# A nanobody against a GIY-YIG domain-containing protein

The target, a GIY-YIG domain-containing protein from Pseudomonadota (possibly just one domain of it): MGIERIYFVYLLASRPFGTLYVGVTNDLIARSYDHRTGAIPGFTKKYGVHRLVWFEQHSSIETAMLREKRIKRWRREWKFNLIENTNRHWEDYYPRLLEAGWFAVRDSVGR

The starting nanobody: QVQLQESGGGLVQAGDSLRLSCAASGRLFEILVIGWFRQAPGKEREFVAASGDSTDYADSVKGRFTISRNNAKNTVYLQMNSLKPEDTAVYYCVATFGGPEYFRDEGTIIKYWGQGTQVTVSS

Predicted structure:
Amino acid sequence: MGIERIYFVYLLASRPFGTLYVGVTNDLIARSYDHRTGAIPGFTKKYGVHRLVWFEQHSSIETAMLREKRIKRWRREWKFNLIENTNRHWEDYYPRLLEAGWFAVRDSVGR
Amino acid sequence: QVQLQESGGGLVQAGDSLRLSCAASGRLFEILVIGWFRQAPGKEREFVAASGDSTDYADSVKGRFTISRNNAKNTVYLQMNSLKPEDTAVYYCVATFGGPEYFRDEGTIIKYWGQGTQVTVSS
Repeated sequence: MGIERIYFVYLLASRPFGTLYVGVTNDLIARSYDHRTGAIPGFTKKYGVHRLVWFEQHSSIETAMLREKRIKRWRREWKFNLIENTNRHWEDYYPRLLEAGWFAVRDSVGR
Repeated sequence: QVQLQESGGGLVQAGDSLRLSCAASGRLFEILVIGWFRQAPGKEREFVAASGDSTDYADSVKGRFTISRNNAKNTVYLQMNSLKPEDTAVYYCVATFGGPEYFRDEGTIIKYWGQGTQVTVSS
């Protein structure tokens, strides 16, 4: 038996009701850090889309990728509802995850 | 890592009420969907109730059970009224990230489970 992997489907926002980005990753902290520091060229860097406002966890990469593709096609209103169902005030989850002890997996020396 | 601890189970008579509690450790309580599943002897686990922005209930408990949460105490409650012998089960507190629409889903969405608390309803 190998170590079970966790896959994340996540939403970033520039601000409440702002520009949204949907992504999938196996390392939420590392990916969020890269978006926040501008290390990832493209859409999120161009439009300042950095706030981690929603995520969910999957045990299968196939299911996570399908979910991401479906959410990408949703109307903005549906994405707003998805976020507000658990994050009514559009809180940025990244600092809270760090405080809860979540770490980037890619940092084998502890960060 | 999400840790859940149930309490409040016990032996009661039919018609009685009981309140289960689920304490969630950590700073993530407010972003979790938390709810309850149960497993009766010889049966599969079944959904009971979920608390998110809105509440959801299994048909067999609607009108009798009420789920609520207290963010200040990081605790979710299941108030169980008019208990019947068929409510006898181990009750599990369950949590997930994302939203309540996937809470009942038996698929690949990751759920965190407590150890369970026994509820026994005698006639």

The site centres on a target strand, Trp54 to His58, with its neighbouring loops and helices. It offers aromatic surface at Phe55, Tyr93 and Trp102, and charges at Arg67, Arg88 and Arg96. The nanobody's CDR3 follows the strand, CDR1 lies against the helix bearing Arg96, and CDR2 meets target Asn85.

All structures and binding outcomes here are computed, not measured. Numbering runs sequentially along each chain, without an antibody scheme. Mutated residues always belong to the nanobody and their contact partners to the target. Each variant is built on, and compared with, the current lead, initially the starting nanobody.

## 1. p.Gly98Gln and p.Tyr102Trp

In CDR3, the Gly98 backbone hydrogen-bonds to target Trp54, Phe55 and Thr86, while Tyr102 hydrogen-bonds to Arg67. Predicted binding is far weaker, and no reliable complex emerges. Glutamine may crowd the close backbone approach, though tryptophan could also be responsible.

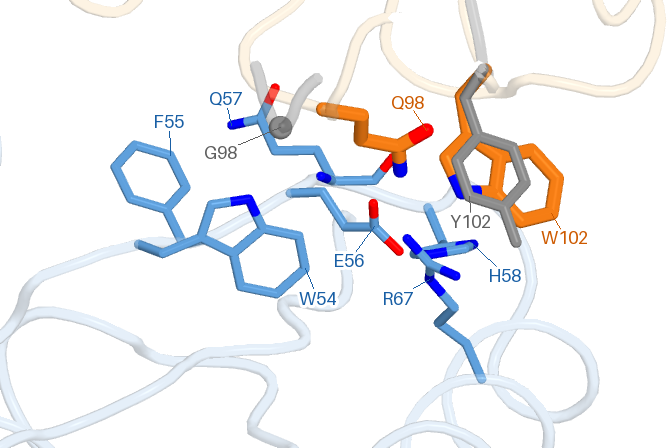
Mutations p.Gly98Gln and p.Tyr102Trp overlaid on the earlier pose near target Trp54 to His58 and Arg67, with old side chains gray, new ones orange and target residues blue. Here and below, any dashes link polar atoms that lie close in one sampled model; the text goes by what most predictions agree on, which may be fewer bonds.

## 2. p.Glu101Asp

CDR3's Glu101 forms a salt bridge with target Arg67. Shortening it increases predicted affinity, and this variant becomes the current lead. Aspartate keeps the bridge but sits near the like-charged Glu56. The contacts do not explain the gain, although a shorter chain has less flexibility to lose on binding.

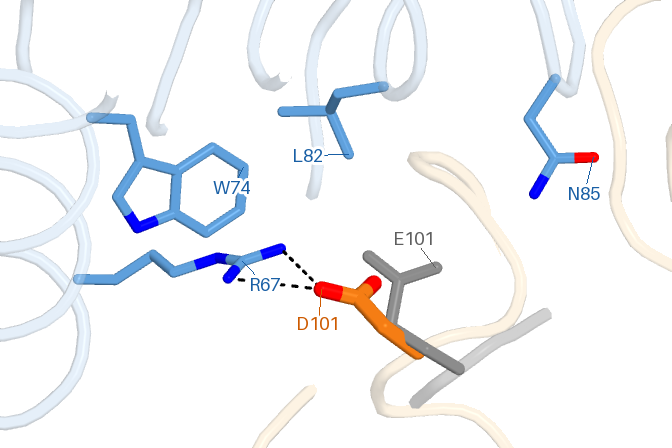
Mutation p.Glu101Asp with target Arg67, Trp74, Leu82 and Asn85.

## 3. p.Ile31Leu and p.Asp53Leu

Ile31 of CDR1 rests on target Phe55 and Tyr93. Asp53 of CDR2 pairs backbones with Asn85 and forms a salt bridge with Arg88. The pair is expected to reduce affinity. Leu31 keeps both aromatic partners, while Leu53 touches Asn85 and Arg88 without polar bonds. The lost backbone pairing may matter, but neither mutation is isolated.

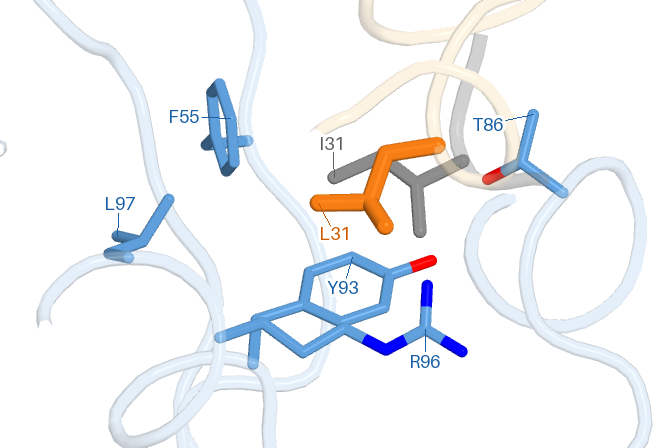
Mutation p.Ile31Leu with target Phe55, Tyr93, Arg96 and Leu97.

## 4. p.Phe97Ile and p.Thr108Ile

Within CDR3, Phe97 nestles against target Phe55, Gln57 and Trp102, and the Thr108 backbone now hydrogen-bonds to His58. This variant is predicted to be strongly deleterious, with no dependable binding geometry. A branched side chain may be a poor substitute for a flat ring among aromatics, though Ile108 may contribute.

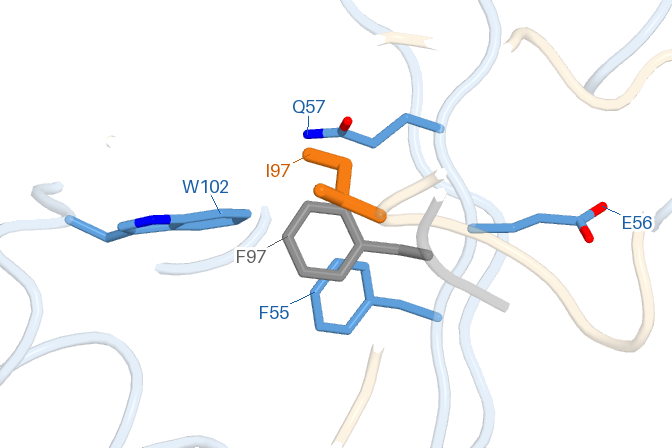
Mutation p.Phe97Ile overlaid on the earlier pose beside target Phe55, Gln57 and Trp102.

## 5. p.Asp53Arg and p.Tyr102Val

Asp53 engages target Asn85 and Arg88, while Tyr102 now lies against Arg67 and hydrogen-bonds to Arg70. Predicted binding is stronger, and both mutations enter the current lead. Arg53 keeps the backbone pairing with Asn85 and adds another hydrogen bond to it, despite the like charge of Arg88. Val102 only grazes Glu56 and Arg67. The old salt bridge and tyrosine ring both appear dispensable, but the gain cannot be assigned to either change.

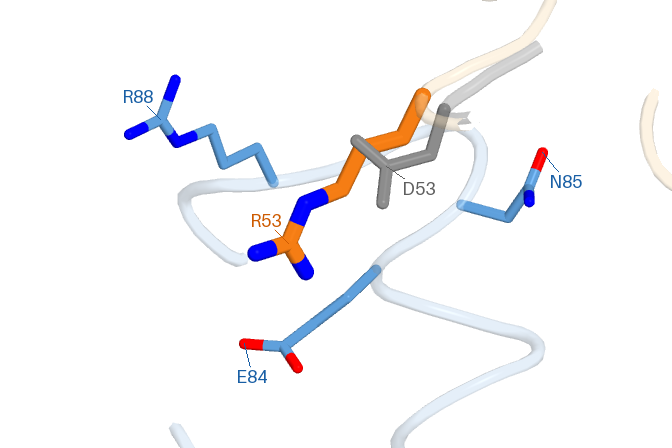
Mutation p.Asp53Arg with target Glu84, Asn85 and Arg88.

## 6. p.Gly52Ala and p.Phe97Tyr

Gly52 of CDR2 brushes target Asn85, and Phe97 contacts Phe55, Gln57 and Trp102. Predicted affinity decreases sharply. Ala52 settles against Asn85, but Tyr97 lacks the Trp102 contact and nanobody Leu28 loses Ala100. The hydroxyl may disturb this largely nonpolar patch, although alanine's effect is not separable.

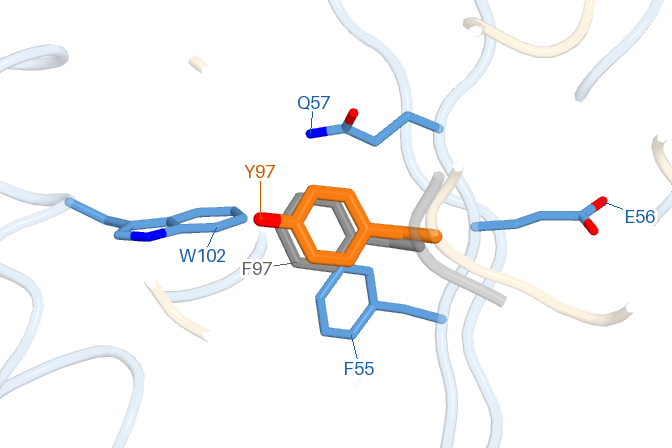
Mutation p.Phe97Tyr with target Phe55, Gln57 and Trp102.

## 7. p.Val102Ile and p.Thr108Gln

Val102 lightly contacts target Glu56 and Arg67, and Thr108 bonds through its backbone to His58. The combination is predicted to be neutral and is not carried forward. Ile102 rests on Arg67, Gln108 merely skims Gln57, His58 and Thr63, and nanobody Arg53 gains contact with Glu84. Both positions may be tolerant, or the effects may cancel.

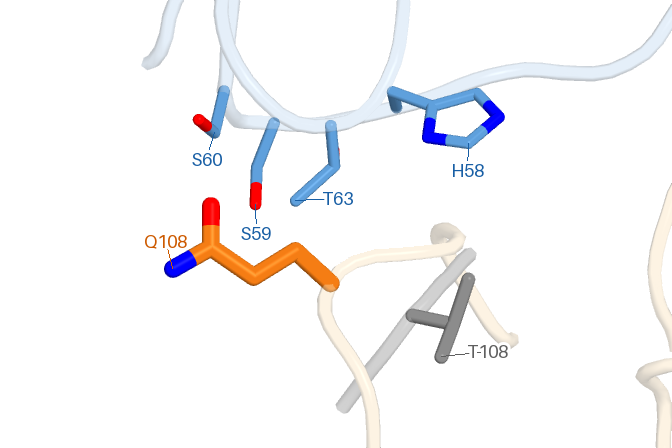
Mutation p.Thr108Gln with target His58, Ser59, Ser60 and Thr63.

## 8. p.Ile31His and p.Ile110Gln

Ile31 covers target Phe55 and Tyr93. CDR3's Ile110 lies against Ile6, Gln57, His58 and Ser59, pairing backbones with Gln57. These mutations are expected to hurt badly, and the nanobody cannot be placed with confidence. Making two hydrophobic contacts polar probably raises the cost of shedding water.

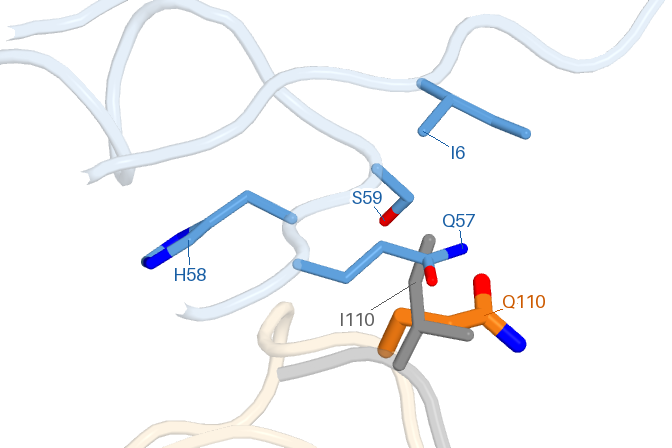
Mutation p.Ile110Gln with target Ile6, Gln57, His58 and Ser59.

## 9. p.Glu30Gly and p.Arg53Ser

CDR1's Glu30 forms a salt bridge with target Arg96, and Arg53 hydrogen-bonds to Asn85. Predicted binding is weaker. Ser53 keeps those bonds and adds one, but Gly30 hardly reaches Thr86 or Arg96. Elsewhere, nanobody Val33 gains Thr86 and Leu28 loses Leu97. The missing salt bridge is a plausible cause, though it is not tested alone.

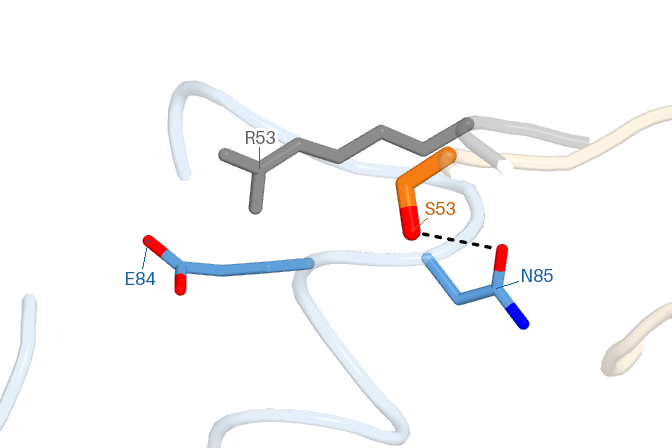
Mutation p.Arg53Ser with target Glu84 and Asn85.

## 10. p.Leu28Pro and p.Gly99Asp

Leu28 of CDR1 fits against target Leu97, Ala100 and Trp102, and the Gly99 backbone in CDR3 hydrogen-bonds to Glu56. Predicted affinity falls steeply, with no credible docked arrangement. Proline could distort CDR1, or a side chain at position 99 could crowd the strand, here adding a negative charge near Glu56.

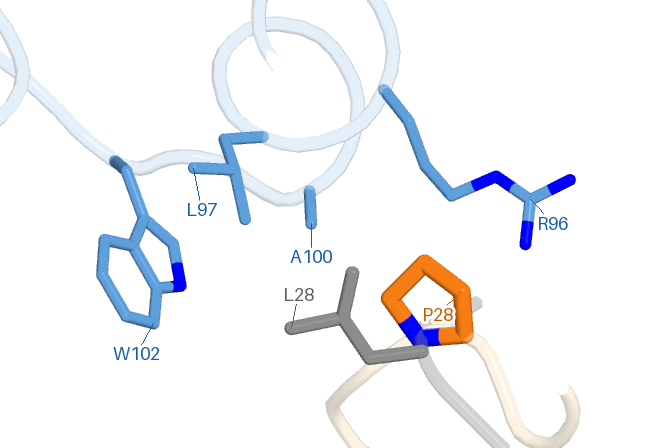
Mutation p.Leu28Pro overlaid on the earlier pose beside target Arg96, Leu97, Ala100 and Trp102.

## 11. p.Pro100Tyr and p.Ile110Pro

CDR3's Pro100 touches target Asn85, while Ile110 contacts Ile6 and Gln57 to Ser59. The variant is predicted to be highly deleterious, and its position on the target is unresolved. Proline lacks an amide hydrogen and could break the backbone pairing with Gln57. The part played by Tyr100 is unknown.

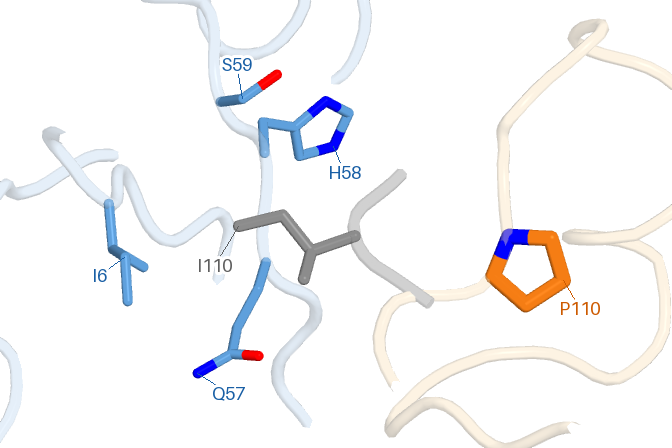
Mutation p.Ile110Pro overlaid on the earlier pose beside target Ile6, Gln57, His58 and Ser59.

## 12. p.Phe97Tyr

Phe97, set among target Phe55, Gln57 and Trp102, now changes alone. Predicted binding is much weaker, so this mutation needs no help from p.Gly52Ala to cause a large loss. Tyrosine retains all three partners, while nanobody Arg27 loses its hydrogen bond to Glu99. These contacts hardly explain so large an effect, but partly burying a hydroxyl may be costly.

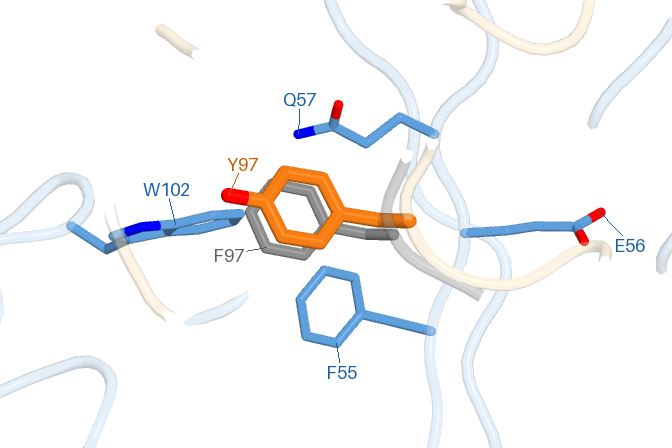
Mutation p.Phe97Tyr with target Phe55, Glu56, Gln57 and Trp102.

## 13. p.Arg27Ile

Arg27 of CDR1 lies along target Glu99 and Ala100 and hydrogen-bonds to the Glu99 backbone. Isoleucine here is expected to reduce affinity. It still touches both residues and adds packing and a backbone bond to Arg96, while nanobody Gly98 gains a bond to Thr86. Those additions apparently cannot replace a hydrogen-bonding, positive side chain beside an acidic residue.

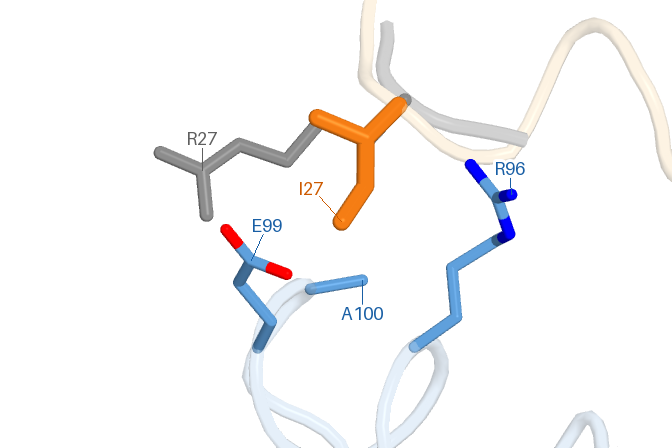
Mutation p.Arg27Ile with target Arg96, Glu99 and Ala100.

## 14. p.Gly99Arg

Gly99 hydrogen-bonds through its backbone to target Glu56. Predicted affinity decreases greatly, and modelling yields no trustworthy complex. Since arginine is opposite in charge to Glu56, the likelier problem is its bulk or the loss of glycine's backbone freedom.

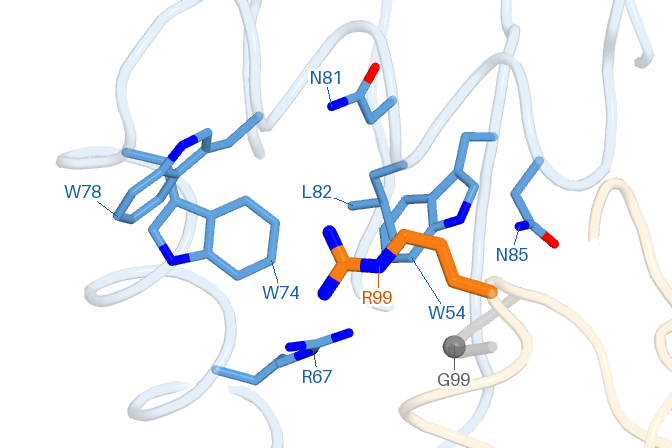
Mutation p.Gly99Arg overlaid on the earlier pose near target Trp54, Arg67, Trp74 and Leu82.

## 15. p.Pro100Leu and p.Ile109Val

In CDR3, Pro100 contacts target Asn85, and Ile109 rests on Glu56 and His58. The pair is predicted to be beneficial and joins the current lead. Both new residues keep their partners, and backbone hydrogen bonds appear from nanobody Ser54 to Asn85 and from Phe97 to Gln57. The loop may sit better along the strand, through either mutation or both.

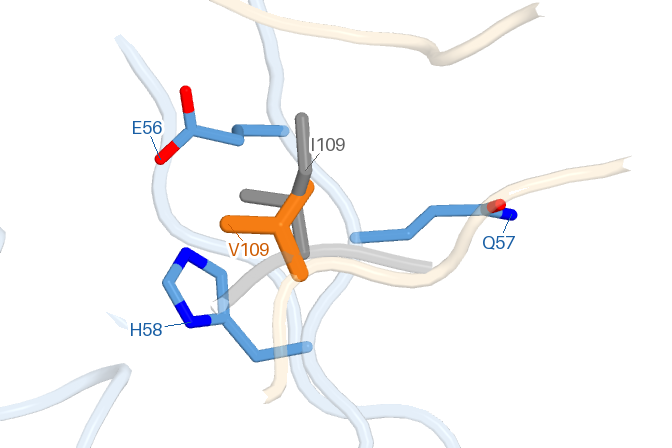
Mutation p.Ile109Val with target Glu56, Gln57 and His58.

## 16. p.Phe97Leu and p.Ile110Gly

Phe97 and Ile110 both pair backbones with target Gln57, and their side chains reach Phe55 and Trp102, and Ile6, His58 and Ser59, respectively. Predicted binding is far weaker, with no convincing placement. Removing the ring and the whole isoleucine side chain probably strips away too much hydrophobic contact.

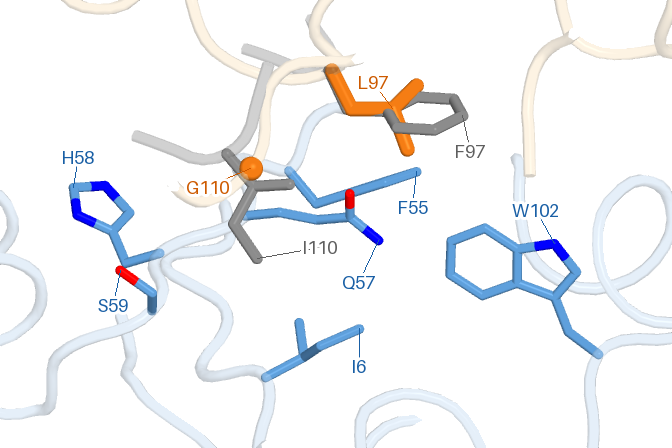
Mutations p.Phe97Leu and p.Ile110Gly overlaid on the earlier pose beside target Ile6, Phe55, Gln57 and Trp102.

## 17. p.Leu32Ile and p.Gly99Val

CDR1's Leu32 makes only glancing contact with target Thr86, and Gly99 bonds to Glu56. The variant is expected to hurt severely, and its bound geometry is uncertain. Ile32 cannot be excluded as a cause, but the result fits a need for glycine at position 99, whatever the replacement's charge.

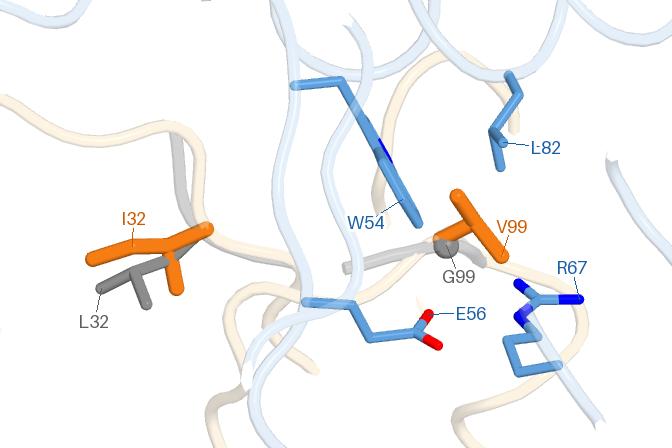
Mutations p.Leu32Ile and p.Gly99Val overlaid on the earlier pose near target Trp54, Glu56, Arg67 and Leu82.

## 18. p.Gly98Asp and p.Ile110Val

Gly98 pairs backbones with target Phe55, and Ile110 contacts Ile6 and Gln57 to Ser59. Predicted affinity drops markedly, again without a reliable complex. Valine is a conservative change, so crowding by Asp98 seems the likelier cause, though the two are not separated.

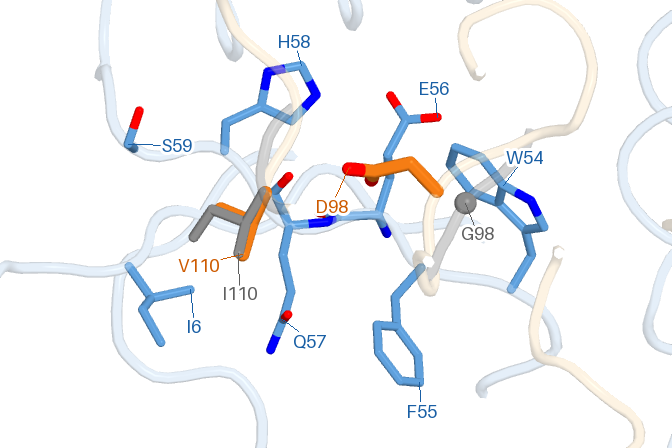
Mutations p.Gly98Asp and p.Ile110Val overlaid on the earlier pose beside target Ile6 and Trp54 to Ser59.

## The resulting design

Variant 15 is the best overall, carrying p.Asp53Arg, p.Pro100Leu, p.Glu101Asp, p.Tyr102Val and p.Ile109Val. Its interface is confidently modelled, and its predicted binding is far stronger than that of the starting nanobody.

Its sequence: QVQLQESGGGLVQAGDSLRLSCAASGRLFEILVIGWFRQAPGKEREFVAASGRSTDYADSVKGRFTISRNNAKNTVYLQMNSLKPEDTAVYYCVATFGGLDVFRDEGTVIKYWGQGTQVTVSS

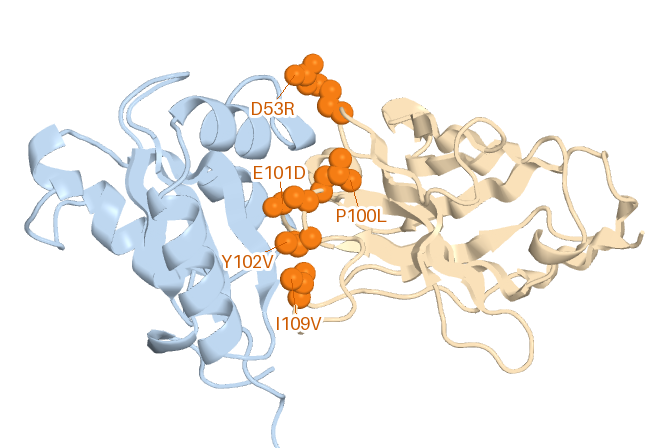
The whole final complex, with the target pale blue, the nanobody pale orange and side chains that differ from the start as orange spheres.

## What this target wants from a binder

The predictions favor a CDR3 that hydrogen-bonds closely along target Phe55 to Gln57, with glycines at nanobody positions 98 and 99, an unsubstituted phenyl ring at 97 and hydrophobic isoleucine at 110. The evidence is most direct for Phe97 and Gly99, since Gly98 and Ile110 change only alongside other residues.

Around this core, they favor nanobody Leu28 and Ile31 on the target's nonpolar surface, Arg27 beside Glu99, an acid at position 30 for Arg96, and the short Asp101 for Arg67. Nanobody position 53 appears to need backbone bonding to Asn85 more than a charge complementary to Arg88. Positions 100, 102 and 109 accept aliphatic side chains, and 108 seems adaptable.

The changes to avoid, on these predictions, are side chains on the two CDR3 glycines, a hydroxyl or aliphatic replacement at 97, polar residues, proline or glycine at 110, and loss of the charged CDR1 contacts.